# Fitting a nanobody to a charged and oily surface

A site that sets charged side chains beside oily ones poses two problems. Hydrophobic groups need a close-fitting cover, while charged and polar groups need partners to replace any water they lose. The DUF3006 domain-containing protein from Bacillota presented such a site, with acidic and basic residues on its strands and an oily face along a helix.

Target sequence: MKYTIDRFEGKWAVCEGENGKMVNIEKSKLPKSARAGDVIVQENGQFRVNKKETEKRRKEIEELMSEIFEK

Starting nanobody (VHH): QVQLVEYGGGSVQAGGYLRLSCVASGSLPEINLVGWYRQAPGKERELVASIYRNGLTHYADSVKGRFTISRDNAKNTVYLQMNSLKPEDTAVYYCAAFDLRLGEPLYWGQGTQVTVSS

Folding the sequences together gives this model.
């Protein structure tokens, strides 16, 4: 399962799943390195940050945001 | 339905600062981007700053380094801090809410006037 962290609120990481649904994940279940904007992957019951997917997602969003400025 | 209301407009001298607020009410499940547009008399509306729900920001070149967009999720509010204001920043400022995948705003506020005098 792959999630993108949108933000942290209290003890929760508010995340977007692959289908666009939002889900709350306890911060205690995440690596200490996890930050807003990171893509996290759950494998064998554990979450880890995927740096390649994180950068890919960031670039996708930045390109879309840049495109709306040129309209 | 989402409703957006802008606050914080006014008149300032060149070199001054203002902070605009965009307060949202209603359900926001498909909204992932908030942007500030401005429209000066006789000109087309232009996007000056935007913030995605993960915190990424983008700015028009004309305001980069002077304006900062931020948000407070607890208050459902997006801010535009405008520093080093110039007369050419005079405009009606609108906040707009998007699903970024669609590329066009779904909701608009009514606008707030910002006037910068020399």
């Amino acid at each position: 399962m792959k999630y993108t962290i949108d933000r942290f609120e209290g003890k929760w990481a508010v995340c977007e799943g692959e289908n666009g649904k939002m889900v709350n994940i306890e911060k205690s279940k995440l690596p200490k390195s996890a930050r807003a904007g990171d893509v996290i992957v759950q494998e064998n019951g554990q979450f880890r940050v995927n740096k390649k997917e994180t950068e890919k997602r960031r670039k996708e969003i930045e390109e879309l945001m840049s495109e709306i400025f040129e309209k | 339905q989402v409703q957006l209301v802008e606050y914080g407009g006014g008149s300032v001298q060149a070199g001054g600062y203002l902070r605009l607020s965009c307060v949202a009410s209603g359900s926001l499940p498909e909204i992932n981007l908030v942007g500030w547009y401005r429209q000066a008399p006789g000109k087309e509306r232009e996007l000056v700053a935007s913030i995605y729900r993960n915190g990424l920001t983008h700015y028009a070149d004309s305001v980069k380094g002077r304006f900062t967009i931020s948000r407070d999720n607890a208050k459902n509010t997006v801010y535009l801090q405008m520093n080093s204001l110039k007369p050419e920043d005079t405009a009606v400022y609108y906040c707009a809410a998007f699903d970024l995948r669609l590329g066009e705003p779904l909701y608009w506020g009514q606008g707030t006037q910002v006037t910068v005098s020399s």

Residues are numbered sequentially along each chain, not by an antibody scheme. All structures and binding effects here were computed, and experiments might show something different.

At the start, the binder's CDR2 loop reached target D6, G37 and the helix, while CDR1, CDR3 and some framework residues met the helix around M65, I68 and F69. Each variant was built on and compared with the baseline, the best design up to that point.

## 1. N54D, L56F and F98K

Given N54D, L56F and F98K, the binder was predicted to bind worse. Binder N54 had rested against target G37, L56 against R58 and I61, and F98 against I68. The variant could not be placed reliably, so its contacts were unknown. An acid near target D6 or a charge beside oily I68 may have been costly, but the edits could not be separated.

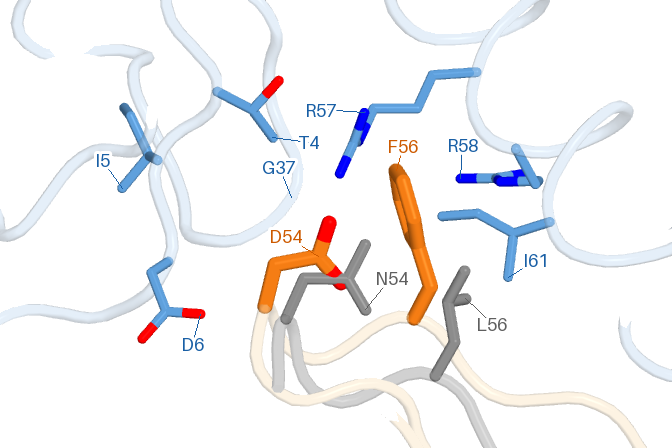
N54D and L56F near target D6, G37, R58 and I61, with old side chains gray, new ones orange and target residues blue. Dashes in these pictures mark polar contacts in a single prediction; some don't hold up in repeat predictions, and the text doesn't count them.

## 2. G55W

Introduced into CDR2, G55W was a large predicted improvement. Glycine had made no lasting contact, whereas tryptophan lay across target T4, D6, A36, G37, R58 and I61. Its broad ring probably filled unused space between the strands and the helix.

Binder Y52 also gained a hydrogen bond to target E16, and N54 a backbone hydrogen bond to D6. Binder R53 lost its salt bridge to D6 and met E16, while H58 left target M65 and S66. G55W entered the baseline.

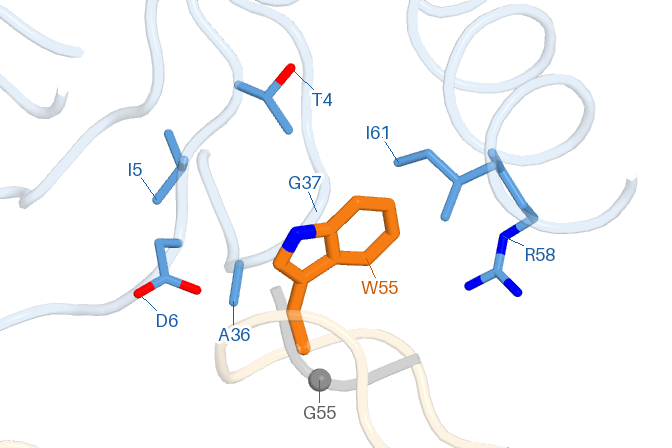
G55W among target T4, D6, A36, G37, R58 and I61.

## 3. N54Q

N54Q on the binder: predicted binding fell below the baseline. Glutamine kept the backbone hydrogen bond to target D6 and the contacts with D6 and R7, but neighbouring binder R53 lost touch with target E16. The longer amide may have disturbed the loop without adding anything, so N54 stayed.

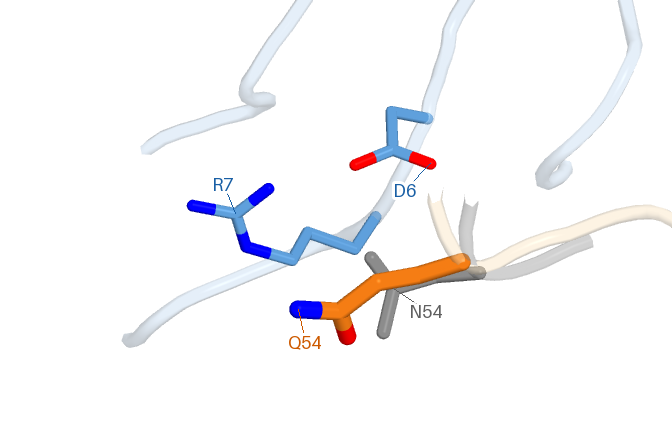
N54Q beside target D6 and R7.

## 4. P29S, Y52F and W55G

With P29S, Y52F and W55G, the binder was expected to bind far worse, and no dependable pose emerged. Binder P29 had made no regular contact. Y52F removed the hydroxyl that could bond to target E16, and W55G removed the ring spanning strands and helix. Those losses were the likelier causes, in unknown proportion.

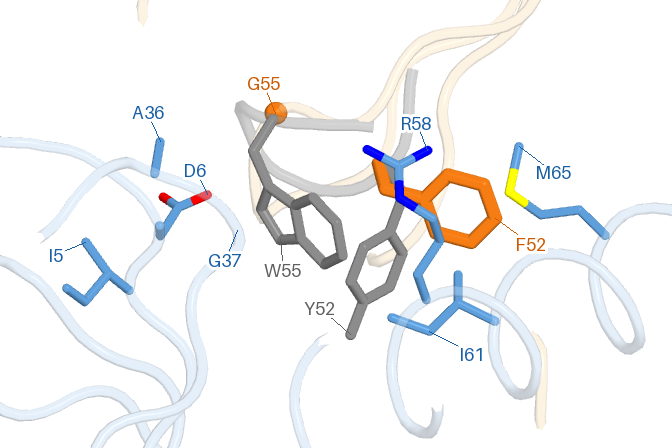
W55G and Y52F laid onto the earlier design's pose, near target D6, G37, R58, I61 and M65.

## 5. L56T, G103N and E104L

Introduced together, L56T, G103N and E104L were a large predicted setback. Binder L56 had covered target R58, I61, E62 and M65, but the shorter, more polar threonine reached only I61. In CDR3, N103 lost glycine's faint contact with target I68 and K71, and position 104 stayed out of contact. Reduced helix coverage was a plausible cause, though not an isolated one.

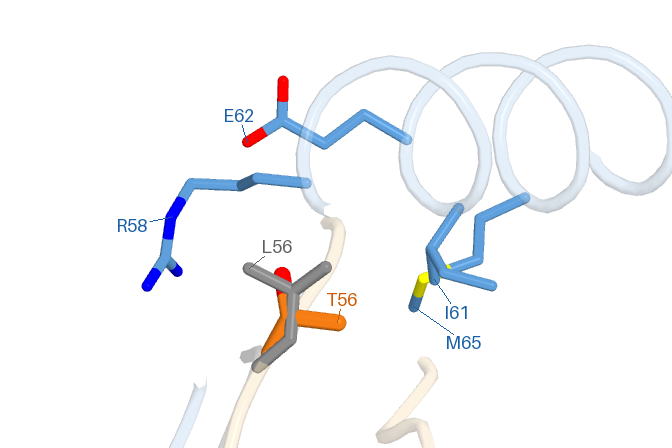
L56T beside target R58, I61, E62 and M65.

## 6. L33F

L33F on the binder: predicted binding rose above the baseline. In CDR1, leucine had touched target M65 and F69, and phenylalanine extended that coverage to L64 and I68. The larger, flat side chain appeared to suit this oily helix face. Binder Y37 gained a hydrogen bond to the backbone of target F69 and Y52 gained one to target R57, although W55 lost contact with I61. L33F joined G55W in the baseline.

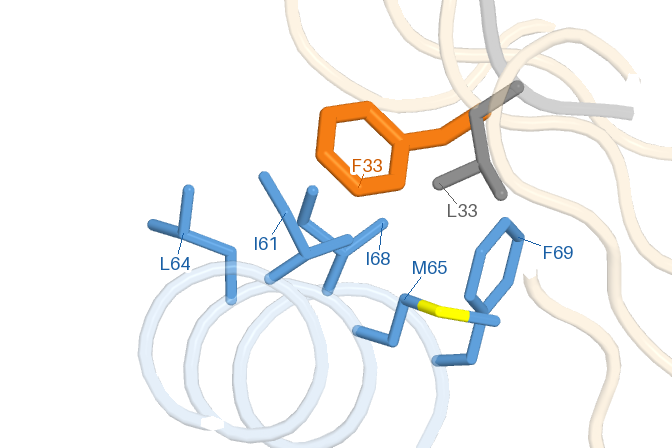
L33F against target L64, M65, I68 and F69.

## 7. Y52S

Given Y52S, the binder was predicted to bind far worse, with no reliable placement on the target. Tyrosine had hydrogen-bonded to target E16 and R57 while leaning on I61. Serine also carries a hydroxyl, but probably could neither reach those charged partners nor cover I61.

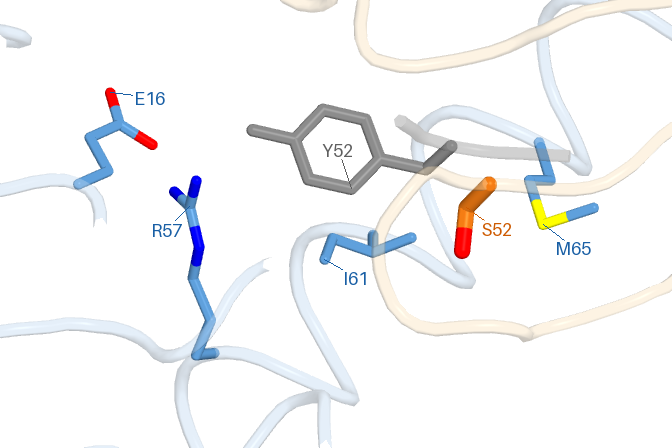
Y52S near target E16, R57 and I61.

## 8. E30S, I31F and R53G

Introduced into the baseline, E30S, I31F and R53G were a large setback for modelled binding. Binder positions 30 and 31 made no lasting contact before or after. R53 had touched target D6 and formed a salt bridge with E16, and glycine did neither.

The binder also shifted: its F33 and Y37 lost target F69, while its H58 met M65 and F69. With several edits and a changed pose, no single residue could be blamed.

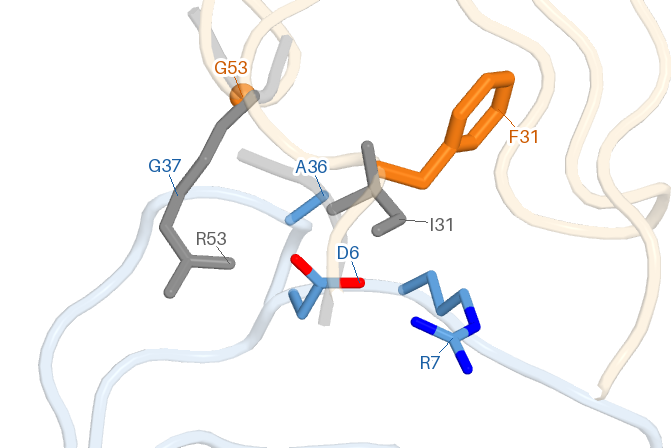
R53G and I31F near target D6, R7, A36 and G37, with the old binder laid onto the new pose.

## 9. F33W, G35M and L100I

F33W, G35M and L100I on the binder: predicted binding went down. W33 gained target I61 and kept L64 and F69, but lost M65 and I68. Binder M35 pressed against target F69, which glycine had only grazed, and I100 kept leucine's contact with L64. Elsewhere, binder Y37 lost side-chain contact with F69, R53 lost E16, and W55 traded R58 for I61. The added bulk may have rearranged the fit more than it extended it.

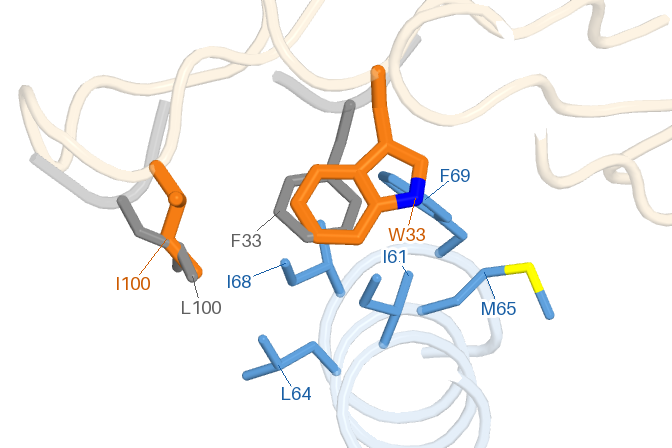
F33W and L100I beside target I61, L64, M65, I68 and F69.

## 10. I51Y

With I51Y, the binder was expected to bind worse. Both side chains only brushed target M65. Binder N54 gained a hydrogen bond to target D6 and W55 regained I61, while framework N73 lost target R7. These mixed changes did not clearly explain the decline.

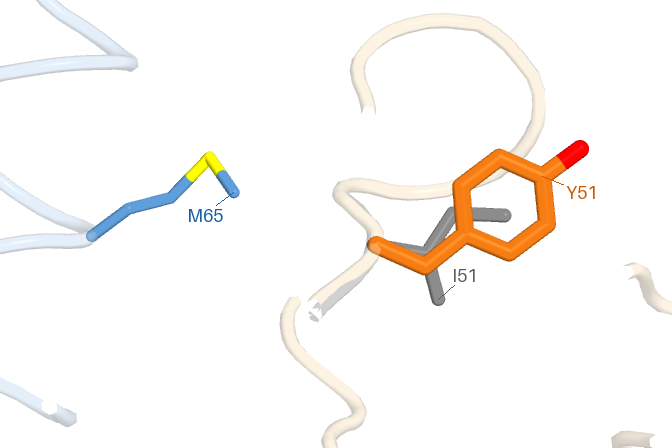
I51Y near target M65.

## 11. Y52I

Introduced alone, Y52I was a large predicted setback and left the pose uncertain. Isoleucine could in principle cover target I61, but its side chain cannot hydrogen-bond to E16 or R57. Taken with the serine result, this suggested that binder position 52 needed both a ring's reach and a polar tip.

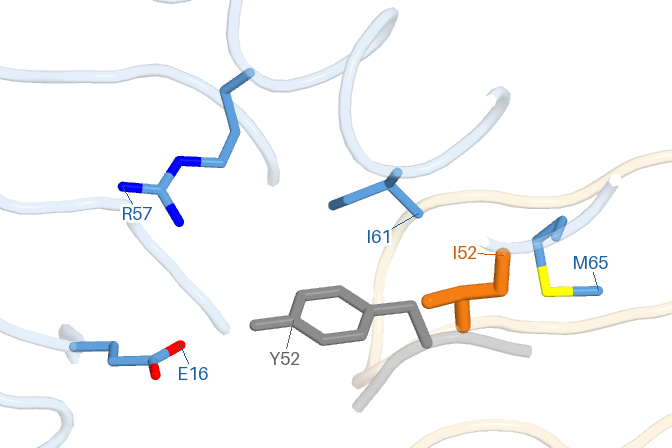
Y52I near target E16, R57 and I61.

## 12. F33L, W55G and H58K

F33L, W55G and H58K on the binder: predicted binding dropped far below the baseline. The pose shifted, L33 touched only target M65 and I68, and G55 lost the tryptophan's contacts. Binder K58 replaced histidine's hydrogen bond to target E70 with one to S66, and lay along E62, M65 and F69. Binder R53 regained its salt bridge to target D6, but Y37 lost F69 and Y52 lost E16. The new contacts apparently could not offset undoing both earlier gains.

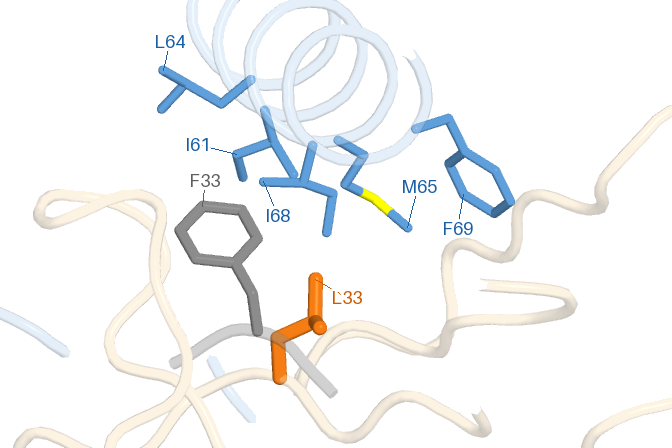
F33L beside target L64, M65, I68 and F69.

## 13. F33R, Y52G and N54D

Given F33R, Y52G and N54D, the binder was predicted to bind far worse, and its position could not be settled. R33 put a charge where phenylalanine had covered the oily helix. G52 removed the side chain linking target E16 and R57, and D54 placed an acid where asparagine had met target D6. Any of these could have contributed.

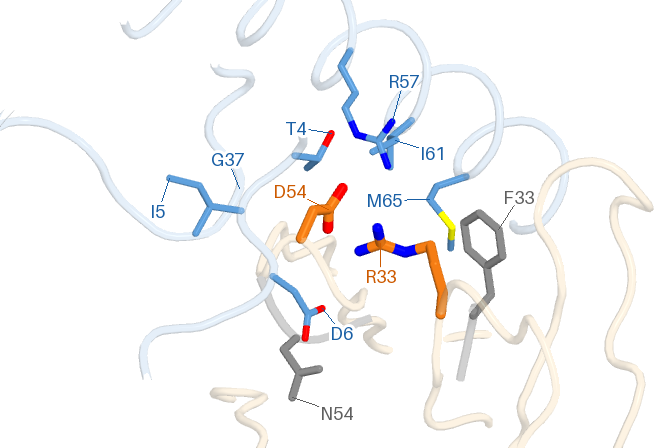
F33R and N54D near target D6, G37, I61 and M65.

## 14. L56V

Introduced into CDR2, L56V was a large setback for computed binding. Valine kept target I61 and M65 but lost R58 and E62, although binder W55 regained I61. Like threonine, valine is shorter than leucine and branches next to the backbone. Since it is also nonpolar, the result suggested that this position needed reach and shape as well as hydrophobicity.

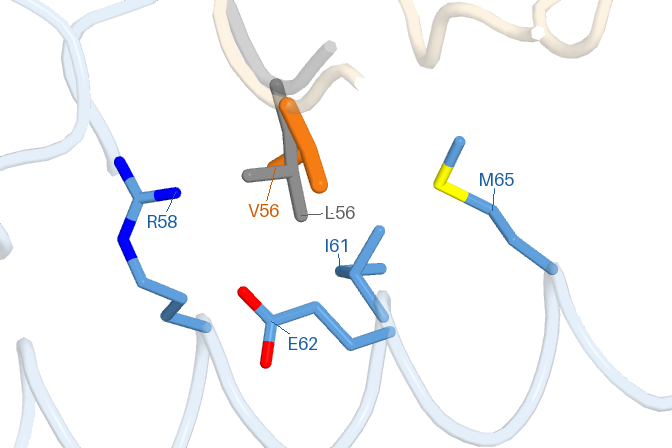
L56V beside target R58, I61, E62 and M65.

## 15. N32G, R53G and P105Y

N32G, R53G and P105Y on the binder: predicted binding went up. Positions 32 and 105 made no lasting contact before or after, and G53 only grazed target D6, giving up arginine's salt bridge to E16. The gains appeared in CDR1, where binder E30 formed a salt bridge with target R7 and touched M22, and I31 met D6.

Removing side chains at 32 and 53 may have let CDR1 settle against the strands. R53G had also appeared in variant 8, but there E30 and I31 had been replaced, which could explain the different outcome. No edit earned the credit alone, and all three entered the baseline.

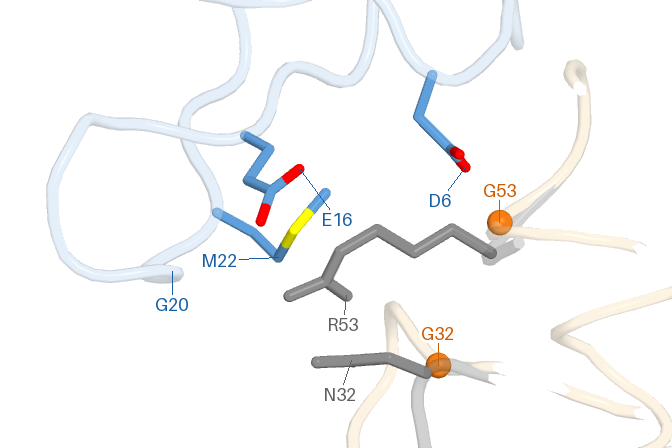
R53G and N32G near target D6, E16, G20 and M22.

## 16. I31V, I51V and Y52L

With I31V, I51V and Y52L, the binder was expected to bind far worse, and no trustworthy complex was obtained. Binder I31 had covered target D6, E16 and M22, while I51 had only skimmed M65. Leucine at 52 could not supply the hydrogen bonds to target E16 and R57, making it the leading suspect given the earlier single edits there.

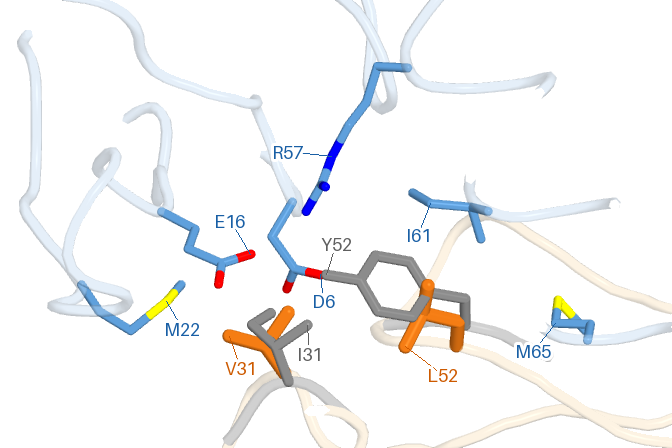
I31V and Y52L near target D6, E16, M22, R57 and I61.

## 17. I31V, I51Y and N54Y

Introduced together, I31V, I51Y and N54Y were a large predicted setback. Binder V31 kept isoleucine's partners, and Y51 remained marginal to target M65. Y54 kept the backbone hydrogen bond to target D6 but lost asparagine's additional bond to it. Binder N73 lost target R7, as it had with I51Y alone. The lost bond may have compounded the cost of I51Y, though the contacts only partly explained so large a drop.

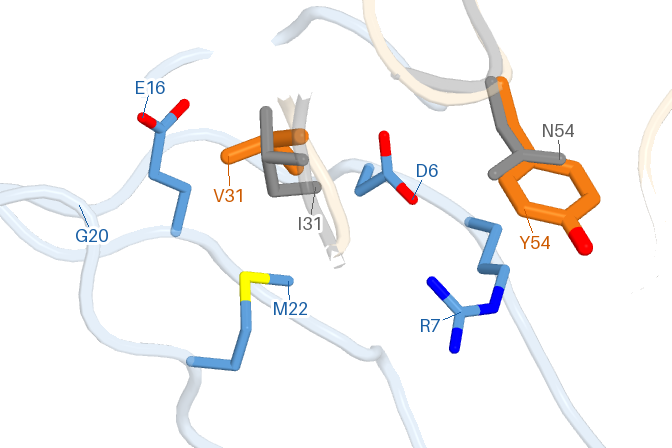
I31V and N54Y beside target D6, R7, E16 and M22.

## 18. S50Q, G53D and F98V

S50Q, G53D and F98V on the binder: predicted binding fell sharply. Q50 added target M65 to serine's contact with F69, and V98 still touched I68. D53, however, brought a negative charge close to target D6 and E16. Binder I31 lost D6, Y52 lost its bond to E16, and W55 lost I61. Repulsion between the acids was a plausible, though not isolated, cause.

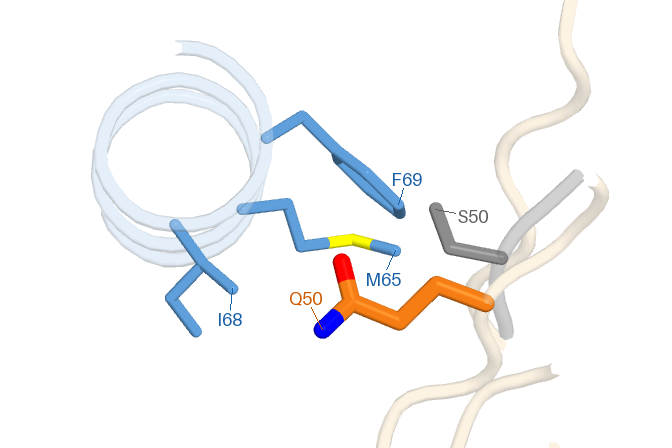
S50Q beside target M65, I68 and F69.

## 19. F98W

Given F98W, the binder was predicted to bind worse. Both rings in CDR3 rested against target I68, so the larger one gained no new partner. The contacts offered no clear reason for the decline, and F98 stayed.

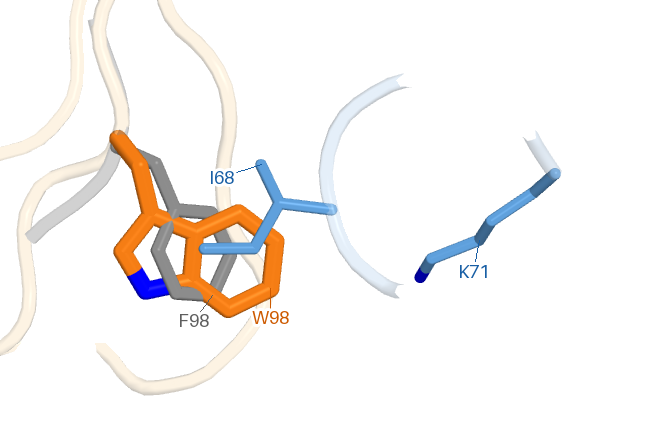
F98W near target I68 and K71.

## What this target wants from a binder

The best design was variant 15, carrying N32G, L33F, R53G, G55W and P105Y. It had a confidently modelled interface and was predicted to bind far better than the starting nanobody.

Final sequence: QVQLVEYGGGSVQAGGYLRLSCVASGSLPEIGFVGWYRQAPGKERELVASIYGNWLTHYADSVKGRFTISRDNAKNTVYLQMNSLKPEDTAVYYCAAFDLRLGEYLYWGQGTQVTVSS

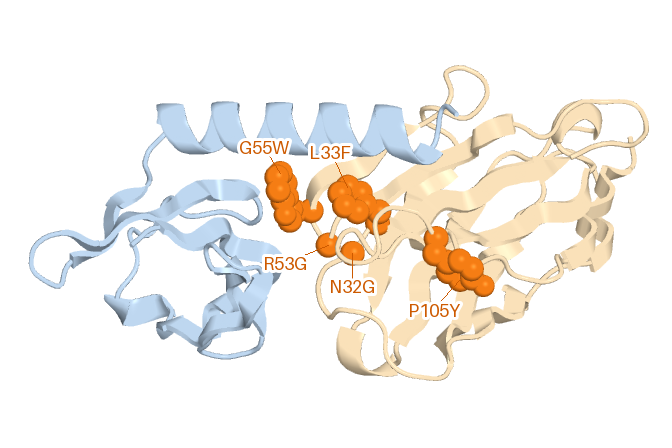
The whole final complex, with the target pale blue, the binder pale orange and side chains that differ from the start as orange spheres.

The predictions favored a CDR2 that bridged strands and helix. Binder position 55 called for tryptophan's broad ring, and 52 for tyrosine, covering target I61 while bonding to E16 and R57. A compact asparagine at 54 suited target D6, and leucine at 56 had the reach to span R58, I61, E62 and M65.

On the oily helix face, they favored phenylalanine at binder 33, supported by F98 against target I68, L100 against L64, and Y37, L47 and S50 around F69. On the strands, binder E30 paired with target R7 and I31 covered D6, E16 and M22, an arrangement that came with glycines at 32 and 53 and tyrosine at 105.

The predictions argued against replacing binder Y52, shortening L56, lengthening N54, or adding bulk at 51 or 98. Acids near target D6 and E16, and charges facing the oily helix, also looked unfavorable, though these were only tried alongside other edits. Larger side chains were favored where they covered more of the target while preserving the polar pairings nearby.